Redesigning a nanobody against a Clp R domain-containing protein

The target is a Clp R domain-containing protein from Actinomycetes.

Target sequence: MLVLDRLIAKSPFAVVVTAALEESRRRGDRRLGTEHLLLGLLHDPDSALALGIGLAEARAALDRLDRAALAALGIEVEGLRPAEVPARRGKLTLGAFTSGARAVVNEAIGGTPRPRDPAQLLRVLVKLSPPDPAADLLAELGVDREAVHRWLDSRT

Starting nanobody, numbered sequentially along its chain: QVQLQESGGGLVQAGGSLRLSCKASGIIFFLSIMTWYRQAPGKERELVALIDIYNDIYTVDSVKGRFTISRDNVQNTVYLEMNNLKPEDTAVYYCNANDQIREKDYWGQGTQVTVSS

The predicted pose of the binder on its target:
């Protein structure tokens, strides 16, 4: 019974969103945004295959986008990397999600309190447009959004 | 429909232990901040312990080391393990859920804990 409970304990959807929380924490970011949802999604093998990208390259692409955004604002971050910024450790996170990330998760969940399929999250994320952080990340990675849409449609 | 149902309260002698449970339905439990509050007669409701969506914990000083909050995201249940109970812990204990996606607070009906001398 306990083993069976563990096998049905977390849906693949919940695993992906939990991974997104960990990605946000790893980077020291204050809130979970749509970019972290995309990183979390890449922990799901089917979603990673559909996107044609790996987690490591997506993490690096996000770091590049962060540096480019600060440089465009004239902020000098020479020698400073997101991974080198002190993380918020031991501090409670009482407002974990950006408004964009909440909207994405809310749409992906629909009316169910127990969503199961990460494809629900992927479908919402690939509809986003720049300057949304996830949309910018997909563009930086050269993801073929039309191919992803076709992959998603073939599953329904 | 959201429901939070507390259980596990009762009468216990000082120095004893109780385990409170709060089972939730209709919310996105693993993305909810779960909190135990208590209210003694004639007093304001006070926070006792909180566990966030990262499983980081806050516990008020008056119960630190005696009370432990935990959660089971499989069973959609939050727990409060209460040890070395004292008469001043006598109160109605309430479960609160703050759904981080829908930005809503939900409250249980409460469970009575009575600690006799």
């Amino acid at each position: 019974m306990l083993v069976l409970d563990r096998l049905i304990a977390k849906s693949p959807f919940a695993v992906v969103v939990t991974a997104a929380l960990e990605e946000s924490r790893r980077r020291g970011d204050r809130r979970l945004g749509t970019e972290h949802l995309l990183l979390g999604l890449l922990h799901d093998p089917d979603s990673a295959l559909a996107l044609g990208i790996g987690l490591a390259e997506a993490r690096a692409a996000l770091d590049r986008l962060d540096r480019a955004a600060l440089a465009a604002l004239g902020i000098e971050v020479e020698g400073l990397r997101p991974a080198e910024v002190p993380a918020r450790r031991g501090k409670l996170t009482l407002g974990a999600f950006t408004s964009g990330a909440r909207a994405v998760v809310n749409e992906a969940i629909g009316g169910t309190p127990r969503p199961r399929d990460p494809a629900q999250l992927l479908r919402v994320l690939v509809k986003l447009s720049p300057p949304d952080p996830a949309a910018d990340l997909l563009a930086e990675l050269g993801v073929d959004r039309e191919a992803v849409h076709r992959w998603l449609d073939s599953r329904t | 429909q959201v429901q939070l149902q507390e259980s596990g309260g009762g009468l216990v002698q000082a120095g004893g232990s109780l385990r409170l449970s709060c089972k939730a339905s209709g919310i996105i439990f693993f993305l909810s901040i779960m909190t135990w509050y208590r209210q003694a007669p004639g007093k304001e409701r006070e926070l006792v312990a909180l566990i966030d969506i990262y499983n980081d914990i806050y516990t008020v000083d008056s119960v630190k080391g005696r009370f432990t909050i935990s959660r089971d995201n499989v069973q959609n249940t939050v727990y409060l393990e209460m040890n070395n109970l004292k008469p001043e812990d006598t109160a109605v204990y309430y479960c609160n859920a703050n759904d981080q996606i829908r930005e809503k607070d939900y409250w249980g009906q409460g469970t009575q804990v009575t600690v006799s001398s």

All structures and binding outcomes here are computed, not measured.

1. Compared with the starting design, the binder carrying F30D/Y58W shows a predicted loss of affinity. Beforehand, F30 in its CDR1 loop rests against target A14 and V17, and Y58 in CDR2 against target L92. The variant cannot be placed reliably, so its contacts are unknown. A charged aspartate probably suits the nonpolar patch poorly, though either replacement could be responsible. The starting sequence remains the working design.

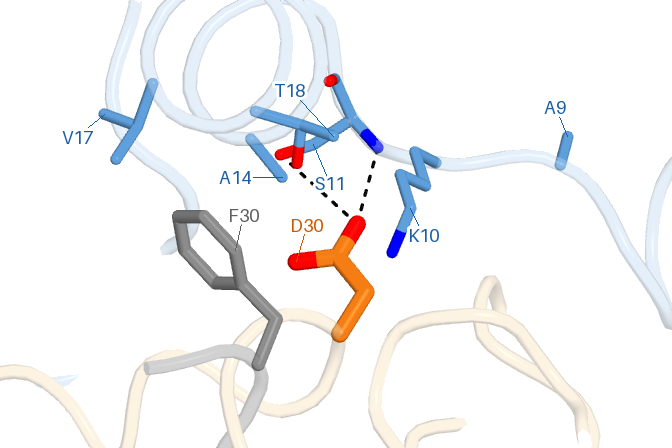
F30D near target A14, V17 and T18, with the old side chain gray, the new one orange and target residues blue. Only one of the repeated predictions is pictured each time, with dashes for its possible hydrogen bonds; the text follows the consensus of the predictions, so the two can differ.

2. I28V is predicted to improve affinity. In CDR1, I28 lies against target I109, and the valine keeps that contact while adding target P113. Being one carbon smaller may let it settle between the target's helix and the adjoining loop. I28V enters the working design.

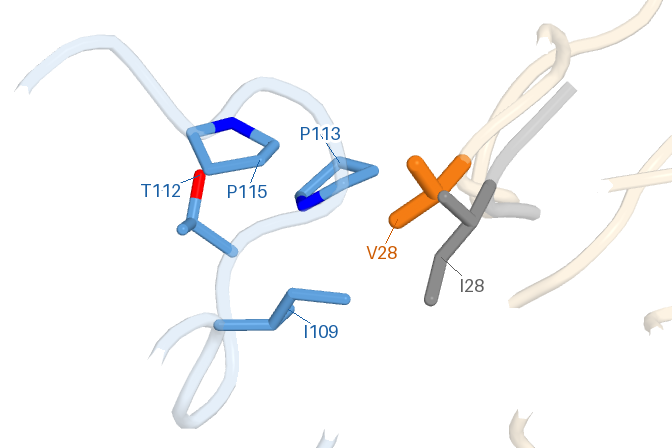
I28V beside target I109, T112, P113 and P115.

3. Judged against the working design, the L31G/Y58R variant's modelled hold is looser. Binder L31 sits against target V17 and F97, whereas glycine only grazes F97. Binder R58 keeps the contact with target L92 and hydrogen-bonds to its backbone, and binder Y54 gains hydrogen bonds to target S24 and R25. However, binder F30 leaves target A14, and binder Q100 loses its bond to the target's A96 backbone. The new polar contacts apparently cannot offset these losses, and the pair is dropped.

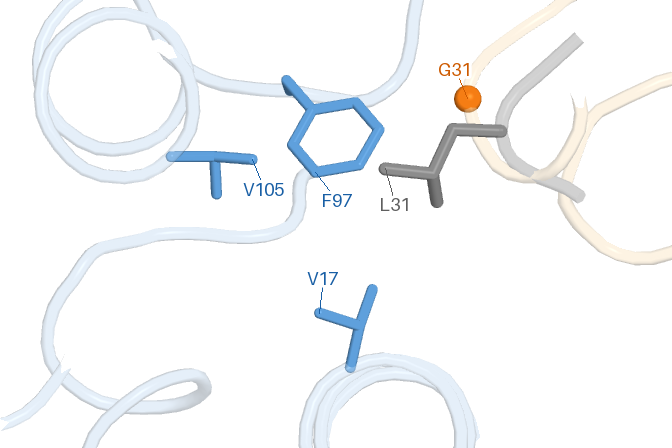
L31G with target V17, F97 and V105.

4. The I33D/I101V/D105N variant is expected to bind less tightly than the working design. It adopts a different pose. In CDR3, I101 meets target F97, R102, V105 and N106, but V101 meets target V17 instead. In CDR1, position 33 trades a faint touch on target T93 for contact with target L7, while binder position 105 has no stable partner either way. The rearrangement obscures which replacement matters, and none is kept at this step.

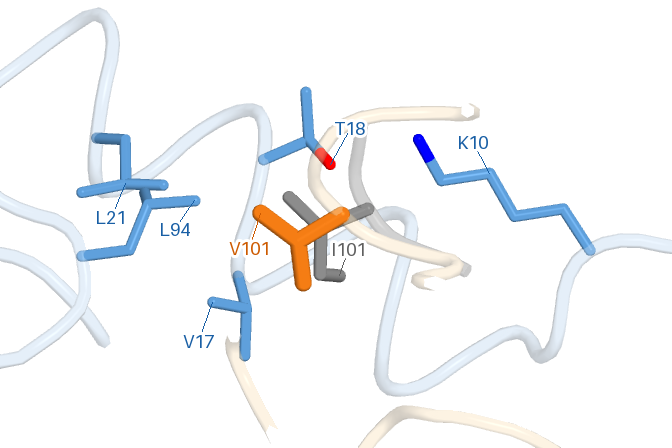
I101V near target V17, T18 and L21, with the old binder laid onto the new pose.

5. Compared with the working design, the binder carrying L31Y/Y54L shows a large predicted loss of affinity. Binder L31 normally contacts target V17 and F97, and Y54 in CDR2 covers target L21, R25 and T93. No dependable pose emerges for the variant. Tyrosine may crowd the first site, or leucine may cover the second less well than a ring. Both are discarded.

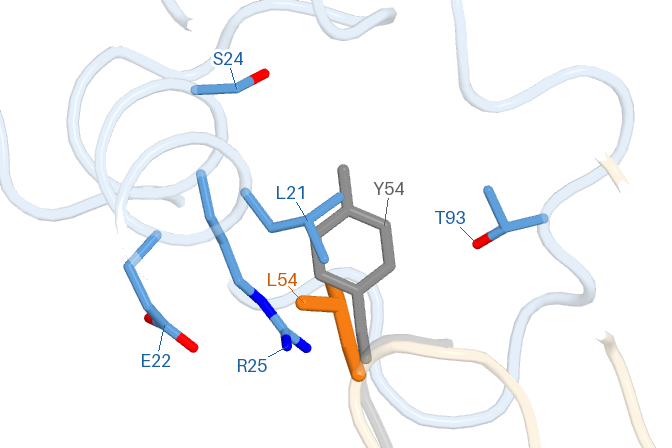
Y54L near target L21, R25 and T93, with the variant laid onto the earlier design's pose.

6. L50N/I53F/R102N weakens computed affinity. The binder docks differently: in CDR2, position 50 loses target L92, and position 53 leaves target L21, A96 and F97 to skim target S11, F13 and I109. The binder's R102, in CDR3, hydrogen-bonds to the backbone of target G110, whereas N102 lies against target K91 and L92 and bonds to the L92 backbone. Lost nonpolar packing is a plausible cause, and the working design stays as it is.

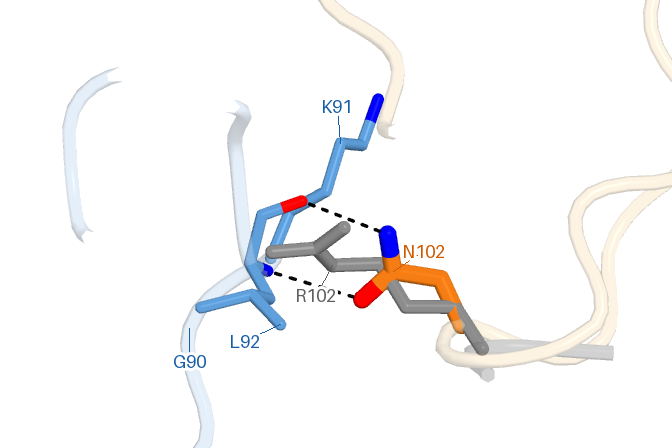
Binder R102N near target G90, K91 and L92, with the old binder laid onto the new pose.

7. Against the working design, the I33D/Y54W/I101V variant's predicted hold is firmer. Binder W54 keeps target L21 and R25, exchanges T93 for R88 and A96, and hydrogen-bonds to the L21 backbone. Binder V101 contacts target V105, N106 and now I109, while D33 has no steady partner. Two of these replacements also appear in step 4, which suggests that tryptophan's broad ring makes the difference, although D105N in that step clouds the comparison. All three join the working design.

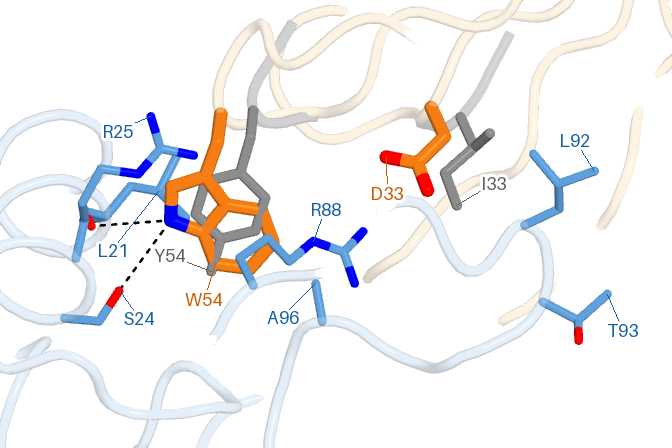
Y54W and I33D with target L21, R25, R88, T93 and A96.

8. The D56P variant is predicted to bind far less tightly than the working design. D56 in CDR2 forms a salt bridge with target R25, which proline hardly reaches. The pose shifts, with binder W54 gaining target L32 and binder L31 losing target V17. Proline removes the charge and restricts the backbone, and both effects may contribute. D56 stays.

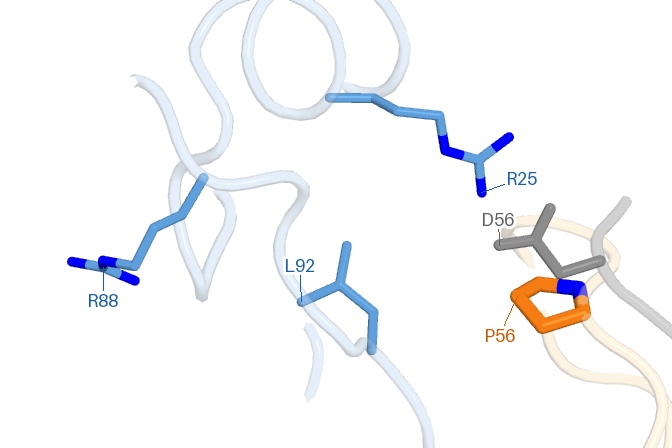
D56P beside target R25, R88 and L92.

9. Relative to the working design, the binder carrying D56R shows a loss of computed affinity. The salt bridge gives way to glancing contacts with target R25, R88 and L92. A positive side chain is probably unwelcome beside two target arginines. Together with step 8, this single replacement points to the value of aspartate here, and D56 is retained.

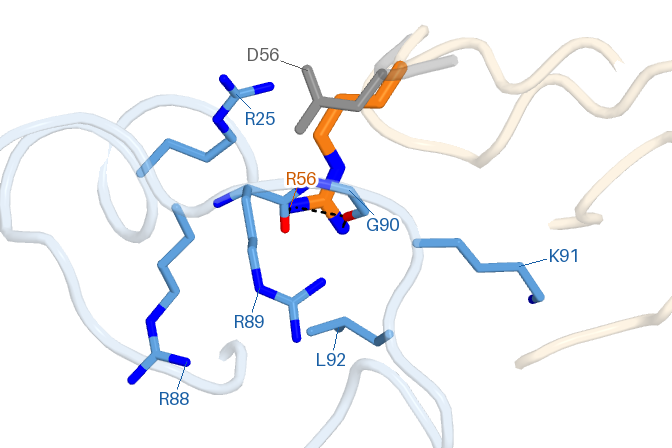
D56R among target R25, R88, K91 and L92.

10. I27V/D52E/D56E greatly weakens predicted affinity. Binder E56 still pairs with target R25, but position 52 in CDR2 swaps its salt bridge with target R88 for a hydrogen bond to the target's L92 backbone. Position 27 in CDR1 only brushes target P113 in either form. Binder L31 loses target V17, and binder I53 loses target L21 and A96. The longer acids may displace neighboring packing even though charge is conserved. None is carried forward.

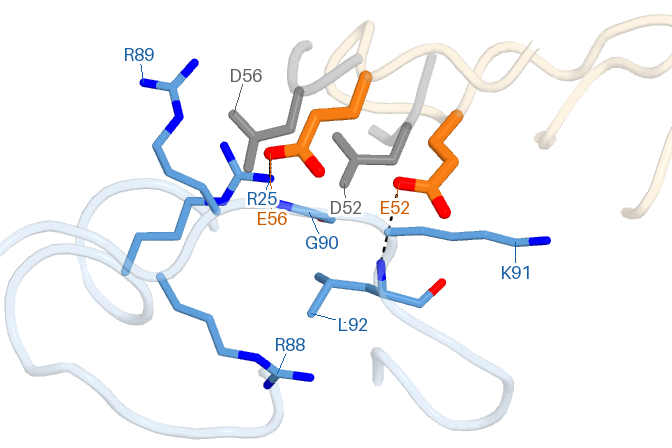
D56E and D52E with target R25, R88 and L92.

11. Judged against the working design, the G26A/L50I variant's modelled hold is much looser. Binder G26, in CDR1, and L50 make only marginal contact with target P113 and L92 respectively, and their replacements make no lasting contact. Elsewhere, binder W54 gains a backbone hydrogen bond to target R25, but binder V28 and V101 lose target I109, and binder L31 loses target V17. The direct contacts do not explain so large a drop, though altered loop shape might. The pair is set aside.

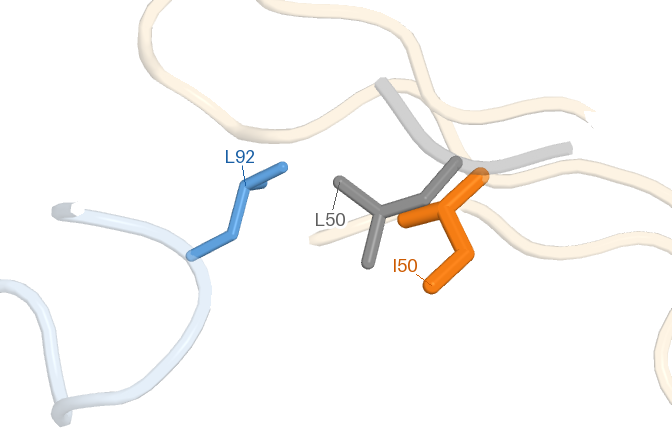
L50I next to target L92.

12. The F30G/R102K variant is expected to bind far less tightly than the working design. Glycine gives up the packing of binder F30 against target A14 and V17. Binder K102 preserves the arginine's hydrogen bond to target N106 but loses the one to the target's G110 backbone. Removing the ring seems costly, though its share cannot be separated from the lysine's. Neither is kept.

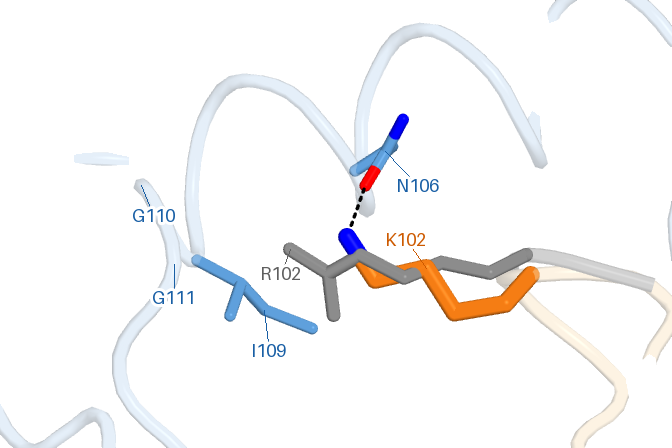
Binder R102K near target N106, I109 and G110.

13. Compared with the working design, the binder carrying F30Y/I53L shows a predicted gain in affinity. Binder Y30 still rests on target A14 and V17, and binder L53 still fits against target L21, A96 and F97. The unchanged partners do not explain the gain, which may reflect a closer fit at either site. Both replacements enter the working design.

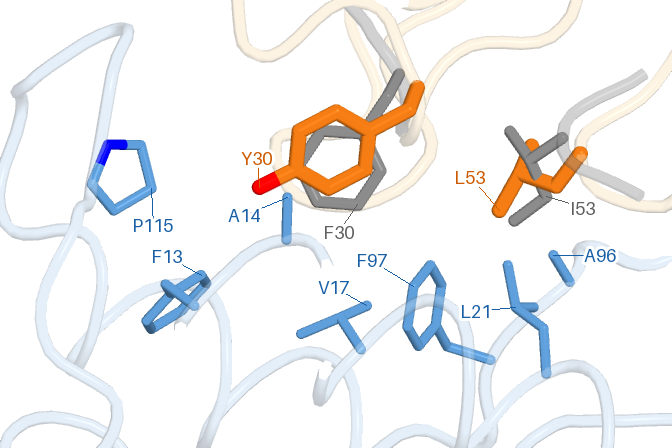
I53L and F30Y with target A14, V17, L21, A96 and F97.

14. G26L/Y30D sharply weakens computed affinity. In the working design, G26 grazes target P113 and Y30 covers target A14 and V17, but the variant has no trustworthy pose. As in step 1, aspartate replaces a ring facing nonpolar residues, although losing the flexible glycine could also matter, as in step 11. Both are dropped.

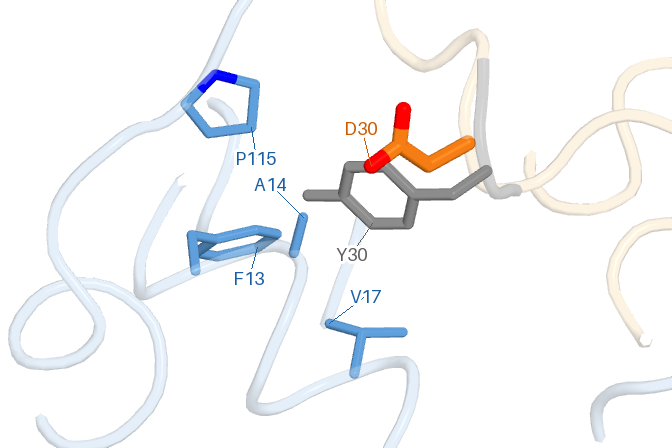
Y30D near target F13, A14, V17 and P115.

15. Against the working design, the I27Y/V101N variant's predicted hold is far looser. Binder V101 nestles among target F97, V105, N106 and I109, while binder I27 scarcely meets target P113. The variant's placement is too uncertain to assign contacts. A polar asparagine probably suits valine's mostly hydrophobic site poorly, but the bulky tyrosine may contribute. The working design is unchanged.

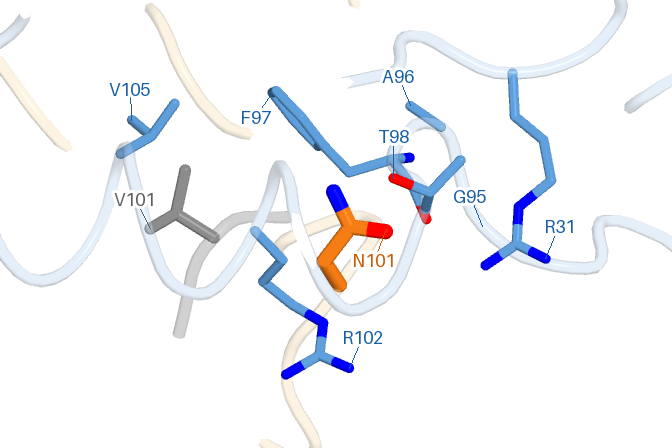
V101N near target F97, R102 and V105, with the variant laid onto the earlier design's pose.

16. The Y58F/Q100L variant is predicted to bind less tightly than the working design. Q100 in CDR3 lies against target A96 and F97 and hydrogen-bonds to the A96 backbone, whereas leucine keeps only the F97 contact. Binder Y58 has no stable partner by now, and F58 merely brushes target G90. Losing glutamine's hydrogen bond is the likelier cause, and neither replacement is kept.

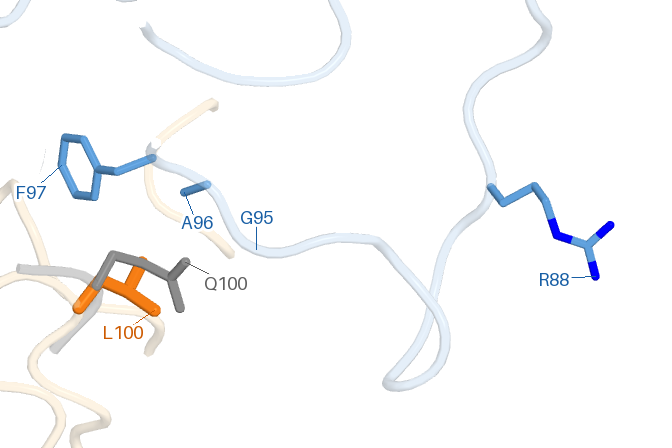
Q100L beside target G95, A96 and F97.

The best design overall comes from step 13. It carries I28V/F30Y/I33D/I53L/Y54W/I101V, has a confidently modelled interface and is predicted to bind far better than the start.

Final sequence: QVQLQESGGGLVQAGGSLRLSCKASGIVFYLSDMTWYRQAPGKERELVALIDLWNDIYTVDSVKGRFTISRDNVQNTVYLEMNNLKPEDTAVYYCNANDQVREKDYWGQGTQVTVSS

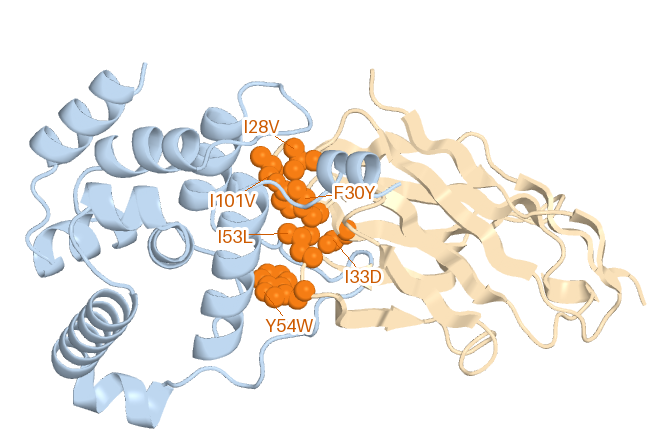
The final complex, with the target pale blue, the binder pale orange and side chains that differ from the start as orange spheres.

The predictions favor a binder that covers the target's nonpolar surface with well-fitted side chains. In CDR1, that means valine at 28 against target I109, P113 and P115, an aromatic ring at 30 against target A14 and V17, and leucine at 31 against target V17. In CDR2, binder L53 and W54 gather around target L21 and A96, and in CDR3, V101 meets target F97, V105 and I109. Of the retained replacements, only I28V is tested alone.

They also favor acidic side chains facing the target's arginines. In the final model, binder D56 pairs with target R25, binder D33 and D52 with target R88, and the unvaried binder E103 with target R102. Glutamine at binder position 100 adds a hydrogen bond to the target's A96 backbone.

The clearest predicted liabilities are proline and arginine at binder position 56. On the less direct evidence of combined replacements, the predictions also disfavor lengthening the binder's aspartates at 52 and 56, removing the ring at 30 or 54, greatly resizing 31, making 101 polar or 100 nonpolar, and replacing G26.